Engineer: The target is the toxin Doc from Actinomycetes: MHYLTLPQLLNLAERLGAAEVRDYGLLDSALARPQSSVFGQDAYPDVWQKAAALMESLARNHALVDGNKRLSWYATWVFLHLNGHPLDADFDVDEAEAFVLDVCQGALDVPKIAAQLPRFAR

The starting binder is this nanobody: EVQLVESGGGLVQAGGSLRLSCAASGFTISNIDPTWYRQAPGKEREWVAAILIPDLIFYADSVKGRFTISRDNSKNTVYLQMNSLKPEDTAVYYCNVGDFGLGRRNRSYWGQGTQVTVSS

Structure prediction before any mutation:
Amino acid sequence: MHYLTLPQLLNLAERLGAAEVRDYGLLDSALARPQSSVFGQDAYPDVWQKAAALMESLARNHALVDGNKRLSWYATWVFLHLNGHPLDADFDVDEAEAFVLDVCQGALDVPKIAAQLPRFAR
Amino acid sequence: EVQLVESGGGLVQAGGSLRLSCAASGFTISNIDPTWYRQAPGKEREWVAAILIPDLIFYADSVKGRFTISRDNSKNTVYLQMNSLKPEDTAVYYCNVGDFGLGRRNRSYWGQGTQVTVSS
């Protein structure tokens, strides 16, 4: 399992034109969440749940001044690429935007996010 | 006008090497996510390799350790070095440029493809 680092996440934010960070600690927290354990067991045991935990944290923690939605989507798919699940080159952008907005608004919990992520994969 | 031109394909014996090039014009590759795909006859197009940022280079498991993606921003060109080629690598190879962003301005551009044939 390959995880994103803070320098990598900041590079992604900069590429999106969203490099103004309100709280670096919230970015660190989002990056740590997929690696969380509970009683010595992995809190997010599969790649899709790990991706969902990352996405939810980035979308909702407001670590950036602007661009949290875009970073949550982009960083999630970079994480999934790292772990062998590339984004479909021709993914449905309208469906993806609606999905990310639901995540940002708290309409989907981690299990529901994880269930939907594979439909954008190749 | 945005254009991608792949080159470097051909016929090669198993165990051989080829270097594919994808020359871009009408945009700057340093601002995009260059990706190589391939499509064998009668099969779906499959992802091969991508560069997202300088430290994040990805490979499909089937090519990991054998293929190397790189780019030269001064030449606006993406490369795919293919070593230890196998008959199952036979396909048309496509260069794709686009980004993973959610903006409706994100267009995906494809080259015409270059044929790679690996004989046993």
């Amino acid at each position: 399992m390959h995880y994103l680092t803070l320098p990598q996440l900041l590079n992604l934010a900069e590429r999106l034109g969203a490099a103004e960070v309100r709280d670096y600690g919230l970015l660190d927290s989002a990056l740590a969440r997929p690696q969380s354990s509970v009683f010595g067991q992995d809190a997010y045991p599969d790649v899709w749940q790990k991706a969902a935990a990352l996405m939810e944290s980035l979308a909702r923690n407001h670590a950036l001044v602007d661009g949290n939605k875009r970073l949550s989507w982009y960083a999630t798919w970079v994480f999934l690429h790292l772990n062998g699940h590339p984004l479909d080159a021709d993914f449905d952008v309208d469906e993806a935007e609606a999905f990310v907005l639901d995540v940002c608004q708290g309409a989907l919990d981690v299990p529901k996010i994880a269930a939907q992520l594979p439909r954008f994969a190749r | 006008e945005v254009q991608l031109v792949e080159s470097g394909g051909g016929l090669v014996q198993a165990g051989g090497s080829l270097r594919l090039s994808c020359a871009a014009s009408g945009f700057t590759i340093s601002n995009i996510d260059p990706t190589w795909y391939r499509q064998a006859p009668g099969k779906e197009r499959e992802w091969v390799a991508a560069i997202l940022i300088p430290d994040l280079i990805f490979y499909a498991d089937s090519v990991k350790g054998r293929f190397t993606i790189s780019r030269d921003n001064s030449k606006n060109t993406v490369y795919l070095q293919m070593n230890s080629l196998k008959p199952e690598d036979t396909a048309v190879y496509y260069c794709n440029v686009g980004d993973f962003g959610l903006g409706r301005r994100n267009r995906s551009y494809w080259g015409q493809g270059t044929q790679v044939t690996v004989s046993s």

How does it sit?

Analyst: Numbering each chain sequentially, the binder's CDR1 and CDR2 loops meet target helices around Arg15, Tyr74 and His81. CDR3 reaches the target's Trp73 and Asp94, while the framework lies against its loop at Ala89 and Asp90. Every structure and change in binding here is predicted, not measured.

Engineer: The first trial mutates the binder with Asp33→Asn + Leu56→Gly. Asp33 forms a salt bridge with the target's Arg15 and a hydrogen bond with its Tyr74; Leu56 touches its Gln8.

Analyst: By the model, this is about as likely to bind, so the start remains the baseline. The pose shifts: Asn33 keeps only the Tyr74 bond, and Gly56 has no steady partner. The salt bridge appears dispensable.

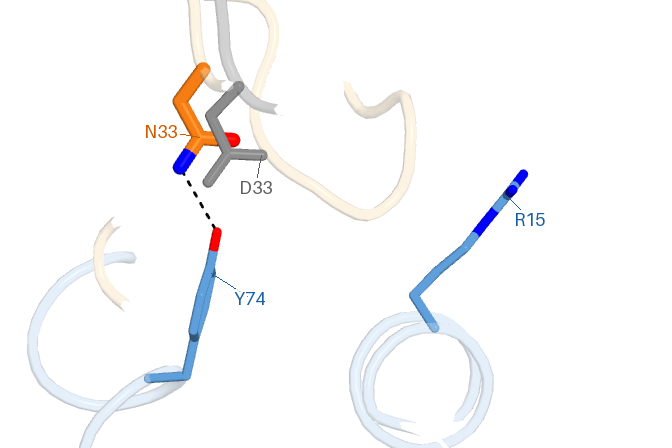
Asp33→Asn beside target Arg15 and Tyr74, with the old side chain gray, the new one orange and target residues blue. In every panel, a dashed line is a polar contact in that particular model; a bond that most other predictions lack is treated as absent in the text.

Engineer: What about Ile32→Gly + Pro54→Phe? Ile32's backbone bonds to target Arg15, and Pro54 has no regular contact.

Analyst: The model makes it less likely to bind and finds no reliable pose. Both mutations could loosen their loops, but neither can be singled out.

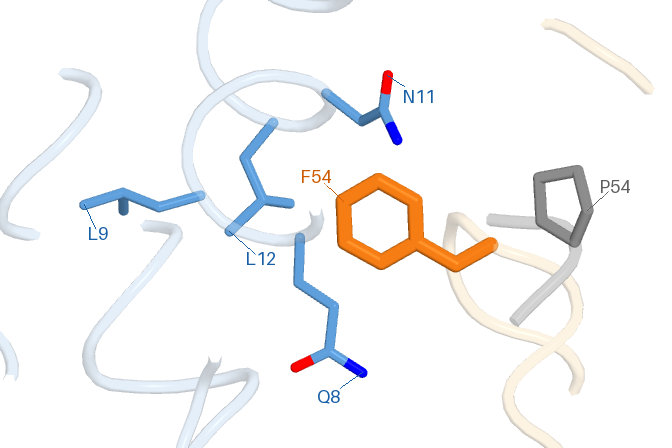
Pro54→Phe near target Gln8, Leu9, Asn11 and Leu12.

Engineer: Leu56→Thr + Arg104→Asp changes the residue on target Gln8 and the one paired with target Asp94.

Analyst: Binding is less likely, by the model, and the placement is uncertain. Putting a negative charge where it could face Asp94 plausibly causes repulsion.

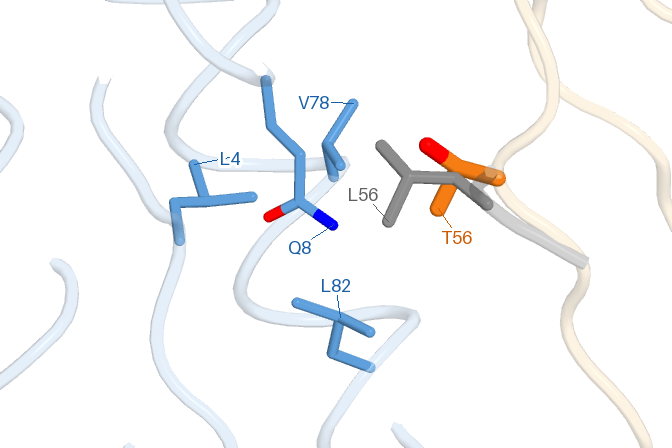
Leu56→Thr, overlaid on the earlier pose, near target Gln8, Val78 and Leu82.

Engineer: And Leu52→Ile + Leu102→Ser? Leu52 touches target Val78 and bonds to Arg15 through its backbone. Leu102 nestles among target Trp73, Phe91, Ala96 and Val100.

Analyst: It is less likely to bind, by the model, with no trustworthy pose. Small, polar serine probably suits that hydrophobic pocket poorly, though Ile52 may contribute.

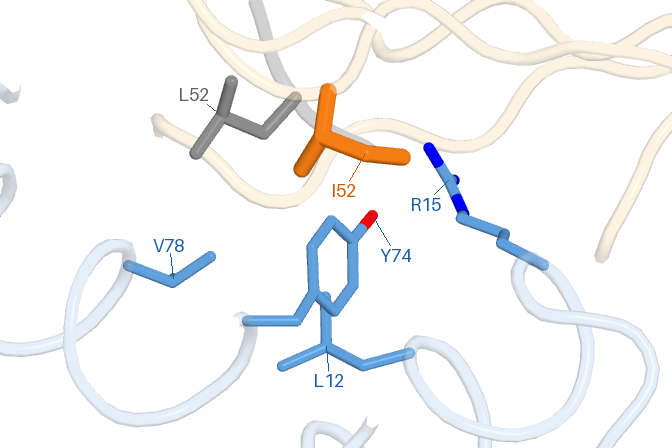
Leu52→Ile near target Leu12, Arg15, Tyr74 and Val78.

Engineer: Pro54→Ile + Phe58→Val alters the unengaged proline and a ring resting on target His81 and Leu82.

Analyst: The model finds this far more likely to bind, and it becomes the baseline. Ile54 covers target Gln8, Asn11 and Leu12, while Val58 retains both partners. The binder's Ile53 gains a backbone bond to Arg15 as Ile32 and Asp33 release it. Added hydrophobic burial may explain the gain, but the mutations aren't separated.

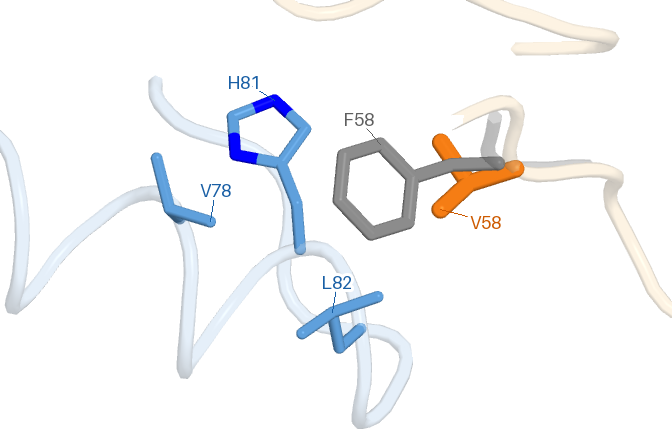
Phe58→Val beside target Val78, His81 and Leu82.

Engineer: What does Asn106→Arg + Ser108→Asn do? Asn106 has no lasting partner; Ser108 hydrogen-bonds to target Asp90 and the Ala89 backbone.

Analyst: It is more likely to bind, by the model, so both mutations carry forward. Asn108 preserves those bonds. Arg106 bonds to the Ala89 backbone and lies along target Phe91 and Val93, suggesting that its long stem and polar tip both find use.

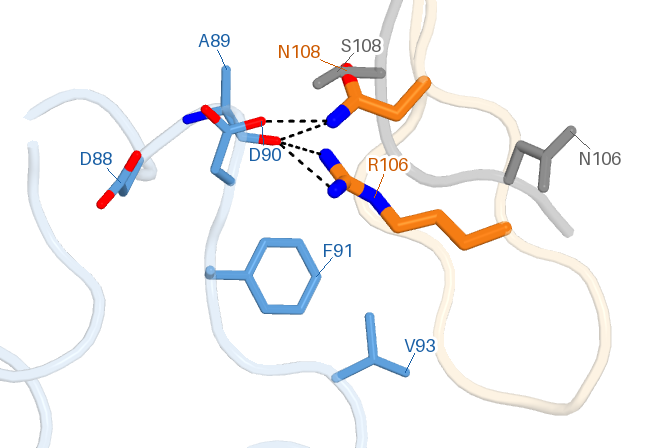
Asn106→Arg + Ser108→Asn beside target Ala89, Asp90, Phe91 and Val93.

Engineer: Take Gly98→Met + Phe100→Leu. Gly98 has no steady contact. Phe100 sits against target Tyr74, Trp77, His81 and Leu87, its backbone bonding to Trp73 and Tyr74.

Analyst: By the model, binding becomes far less likely. Met98 reaches target Leu87 and Ala89, but Leu100 keeps only the packing against Tyr74 and Leu87. Methionine may crowd the loop and displace those backbone bonds, though the blame isn't isolated.

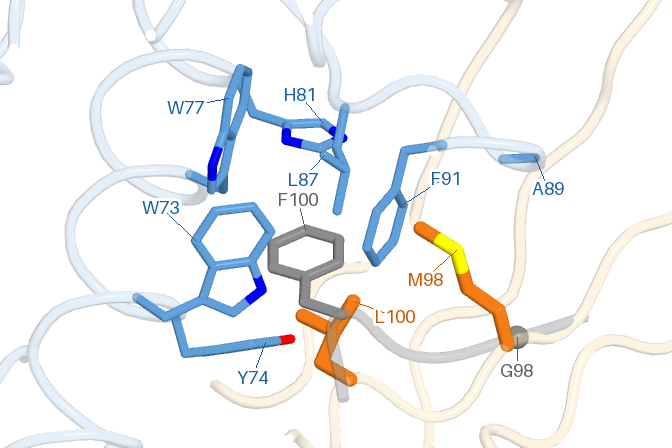
Gly98→Met + Phe100→Leu near target Trp73, Tyr74, Leu87 and Ala89.

Engineer: How about Phe100→Leu + Arg104→Val? That is the same ring, plus an arginine with no steady partner in this baseline.

Analyst: This pairing is less likely to bind, by the model. Leu100 holds the Trp73 bond but misses Trp77 and His81. Val104 finds no partner, and the binder's Arg106 leaves Val93. Either mutation could be responsible.

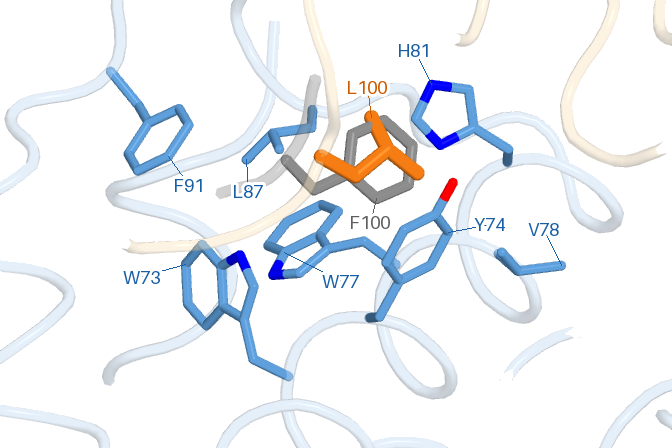
Phe100→Leu among target Trp73, Tyr74, Trp77, His81 and Leu87.

Engineer: In Leu56→Asn + Asn96→Asp, Leu56 now rests on target Leu82, and Asn96 grazes target Ala89.

Analyst: The model rates it far less likely to bind. Asn56 still meets Leu82, but Asp96 is unengaged and the binder's Ile54 loses Asn11 and Leu12. A polar group against leucine, or new negative charge near an acidic loop, could be costly.

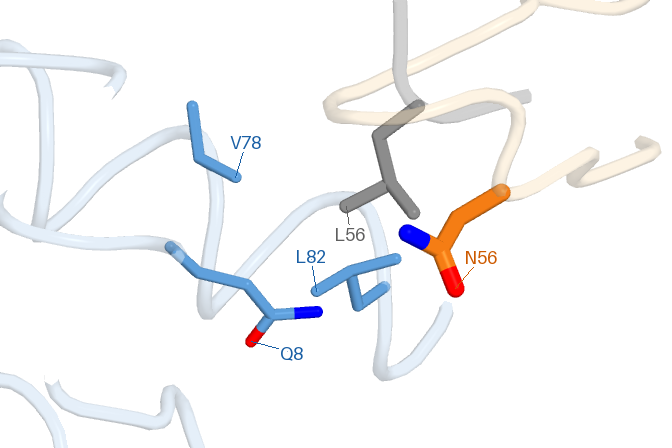
Leu56→Asn near target Gln8, Val78 and Leu82.

Engineer: And Ile53→Phe + Phe100→Gln? Ile53 lies against target Arg15 and Tyr74, with a backbone bond to Arg15. Phe100 fills the site by Trp77.

Analyst: Far less likely to bind, by the model. Phe53 touches target Asn11, Leu12, Arg15 and Val78 but loses the backbone bond. Gln100 has leucine's partners, so its polarity in a hydrophobic site, or Phe53's bulk, may be the trouble.

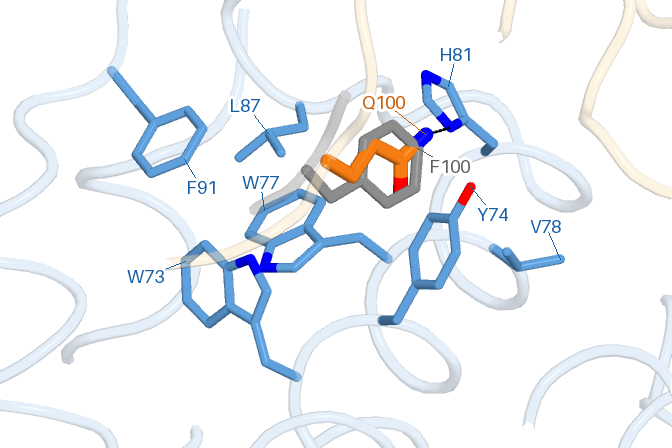
Phe100→Gln among target Trp73, Tyr74, Trp77 and Leu87.

Engineer: Asp55→Gly + Leu56→Phe replaces a residue skimming target Arg15 and the one on Leu82.

Analyst: The model's likelihood of binding falls. Gly55 has no steady partner. Phe56 spreads across target Gln8, Val78 and Leu82, while the binder's Ile54 loses Gln8. The ring may compete with its neighbour, or the acid near Arg15 may be missed.

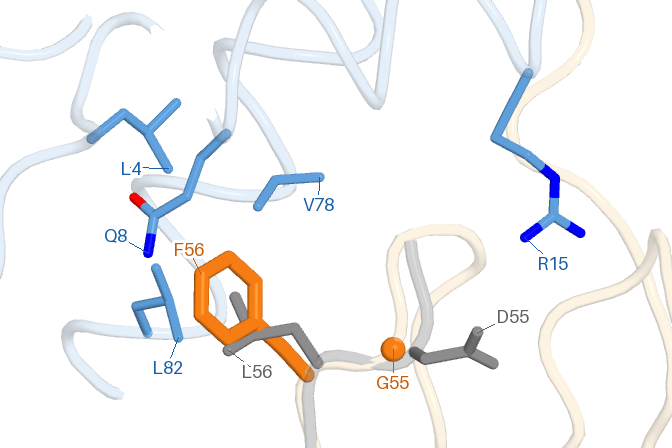
Asp55→Gly + Leu56→Phe near target Gln8, Arg15, Val78 and Leu82.

Engineer: What of Gly98→Ala + Asp99→Thr? Gly98 has no partner, and Asp99 only brushes target Tyr74 and Phe91.

Analyst: Binding is about equally likely, by the model, and the baseline stays. Ala98 remains unengaged and Thr99 grazes Tyr74. Arg15 trades the binder's Ile53 for Ile32 and Asp33, apparently an even exchange.

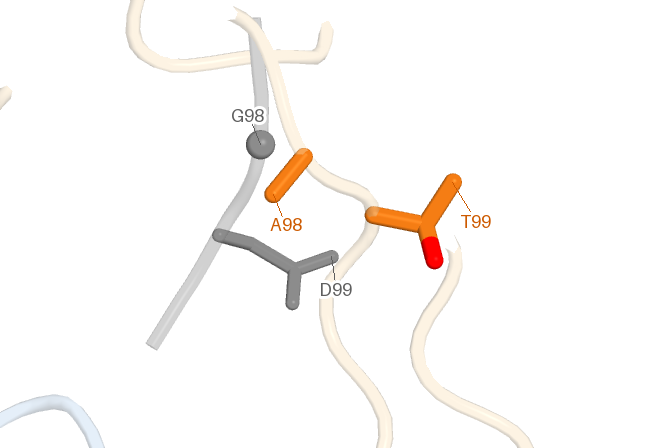
Gly98→Ala + Asp99→Thr, with the old binder overlaid on the new pose and no target residue close enough to draw.

Engineer: Consider Leu56→Pro + Leu102→Asn. Leu56 touches target Leu82; Leu102 contacts target Trp73, Ala96, Glu97 and Val100.

Analyst: By the model it is far less likely to bind, and no convincing pose emerges. As with serine, a polar residue at 102 probably forfeits hydrophobic packing, while proline may distort CDR2.

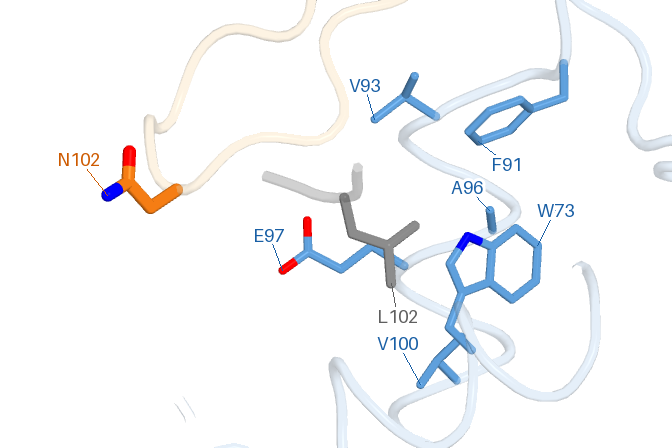
Leu102→Asn, overlaid on the earlier pose, among target Trp73, Phe91, Ala96 and Val100.

Engineer: Ile53→Tyr + Phe100→Trp enlarges both the residue against target Arg15 and Tyr74 and the ring by Trp77.

Analyst: That makes binding less likely, by the model. Trp100 keeps the ring's packing and adds target Val78, but Tyr53 loses Tyr74 and the backbone bond to Arg15. Both aromatics tried at 53 lose that bond, suggesting a poor fit.

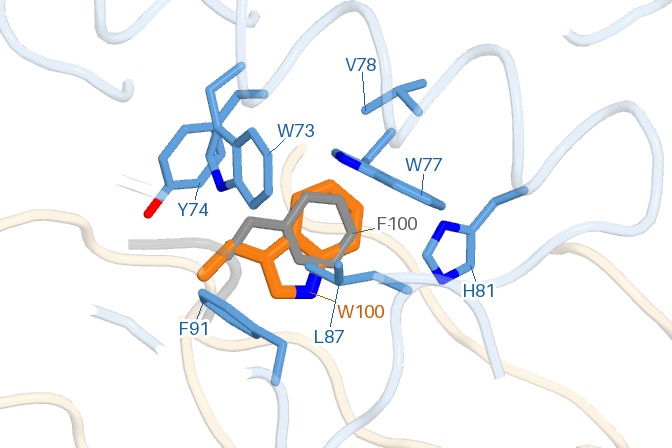
Phe100→Trp among target Tyr74, Trp77, Val78, His81 and Leu87.

Engineer: And Phe100→Leu + Arg105→Pro? Phe100 has its usual partners, from target Trp73 to Leu87, while Arg105 has none.

Analyst: This design is more likely to bind, by the model, and becomes the baseline. Leu100 keeps Trp73, Tyr74 and Leu87. Pro105 has no steady contact, but the binder's Arg104 now forms a salt bridge with target Asp94. Proline may hold the loop in a useful shape. Since Leu100 appears in both gains and losses, its companion mutation seems decisive.

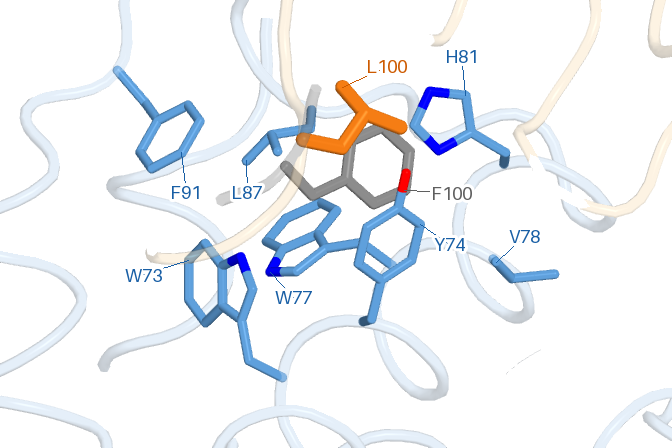
Phe100→Leu beside target Trp73, Tyr74, Trp77 and Leu87.

Engineer: In Leu52→Met + Gly101→Asn, Leu52 contacts target Val78 and His81. Gly101 lightly touches target Trp73, Tyr74, Phe91 and Val93.

Analyst: The model judges it less likely to bind. Met52 keeps both partners and Asn101 reaches target Leu16, but the binder's Asp55 loses a salt bridge to Arg15, and Arg106 leaves Val93. A side chain at 101 may nudge CDR3 aside.

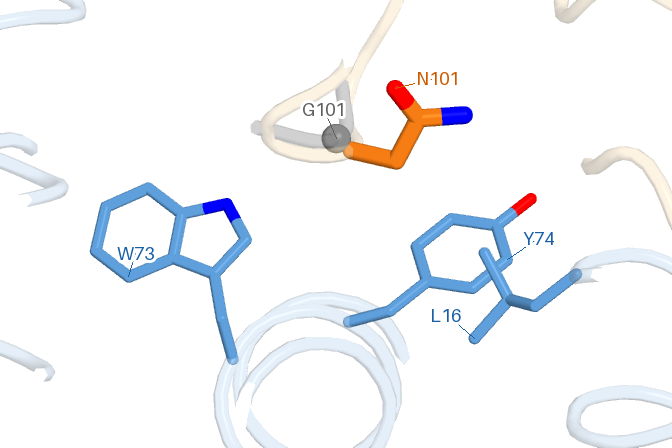
Gly101→Asn near target Leu16, Trp73 and Tyr74.

Engineer: What about Asp99→Asn + Arg107→Ile? Asp99 skims target Phe91, and Arg107 has no regular partner.

Analyst: It is neither more nor less likely to bind to any clear degree, by the model, so the baseline holds. Asn99 still skims Phe91 and Ile107 stays unengaged. Neither charge seems important.

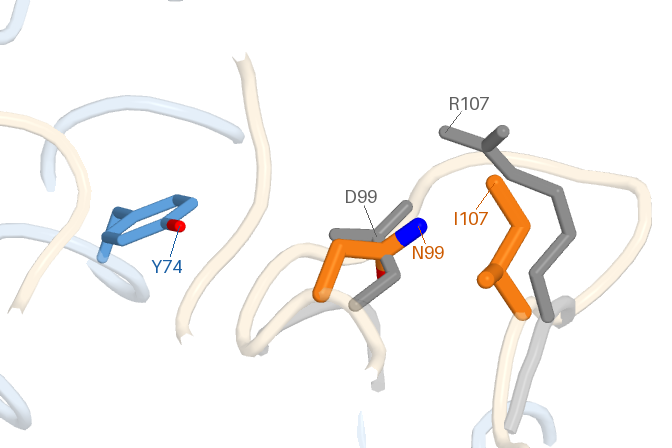
Asp99→Asn + Arg107→Ile, with target Tyr74 drawn.

Engineer: And Asp99→Asn + Arg104→Val? Asp99 again just grazes Phe91. Arg104 lies along target Val93 and Asp94, with salt bridges to Asp94 and Glu97.

Analyst: By the model, this is far less likely to bind. Asn99 brushes Tyr74, and Val104 loses all of arginine's contacts. Because Asn99 is tolerated in the previous trial, the lost salt bridges are the likely cause.

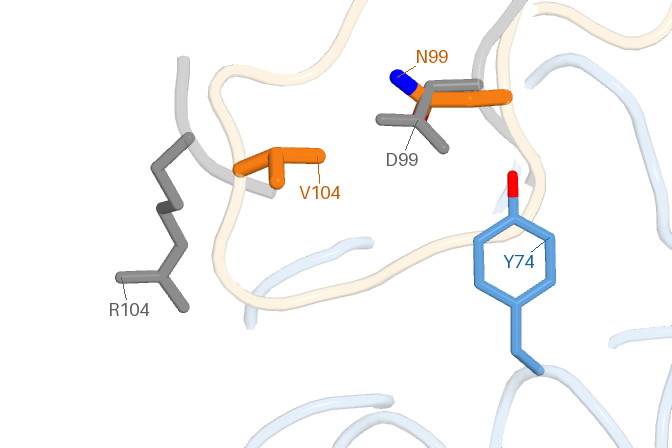
Asp99→Asn + Arg104→Val, with the old binder overlaid on the new pose and target Tyr74 drawn.

Engineer: Which design comes out best?

Analyst: The one carrying Pro54→Ile + Phe58→Val + Phe100→Leu + Arg105→Pro + Asn106→Arg + Ser108→Asn. By the model it is far more likely to bind than the start, and its interface is confidently predicted. Its sequence is: EVQLVESGGGLVQAGGSLRLSCAASGFTISNIDPTWYRQAPGKEREWVAAILIIDLIVYADSVKGRFTISRDNSKNTVYLQMNSLKPEDTAVYYCNVGDLGLGRPRRNYWGQGTQVTVSS

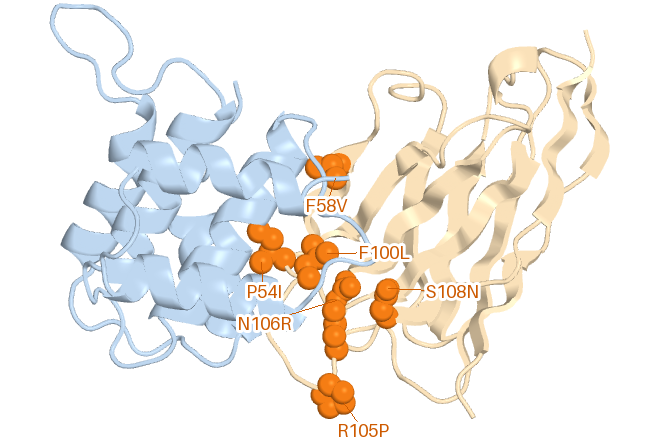
The final complex, with the target pale blue, the binder pale orange and side chains that differ from the start as orange spheres.

Engineer: So what does this target want from a binder?

Analyst: The predictions favor aliphatic side chains across CDR2: Leu52, Leu56 and Val58 over the target's Val78, His81 and Leu82, Ile54 against its Leu12, and Ile53 bonding through the backbone to its Arg15. In CDR3 they favor a hydrophobic residue at 100 beside target Tyr74 and Leu87, and Leu102 in the pocket by Trp73.

The target's acidic edge suits Arg104 against Asp94 and Glu97, perhaps positioned by Pro105. Arg106 and Asn108 supply hydrogen bonds to the target loop around Ala89, which the framework also holds.

Although the mutations come in pairs, the predictions argue for avoiding polar residues at binder positions 100 and 102, aromatics at 53, bulk at 98 and 101, and, above all, loss of the positive charge at 104.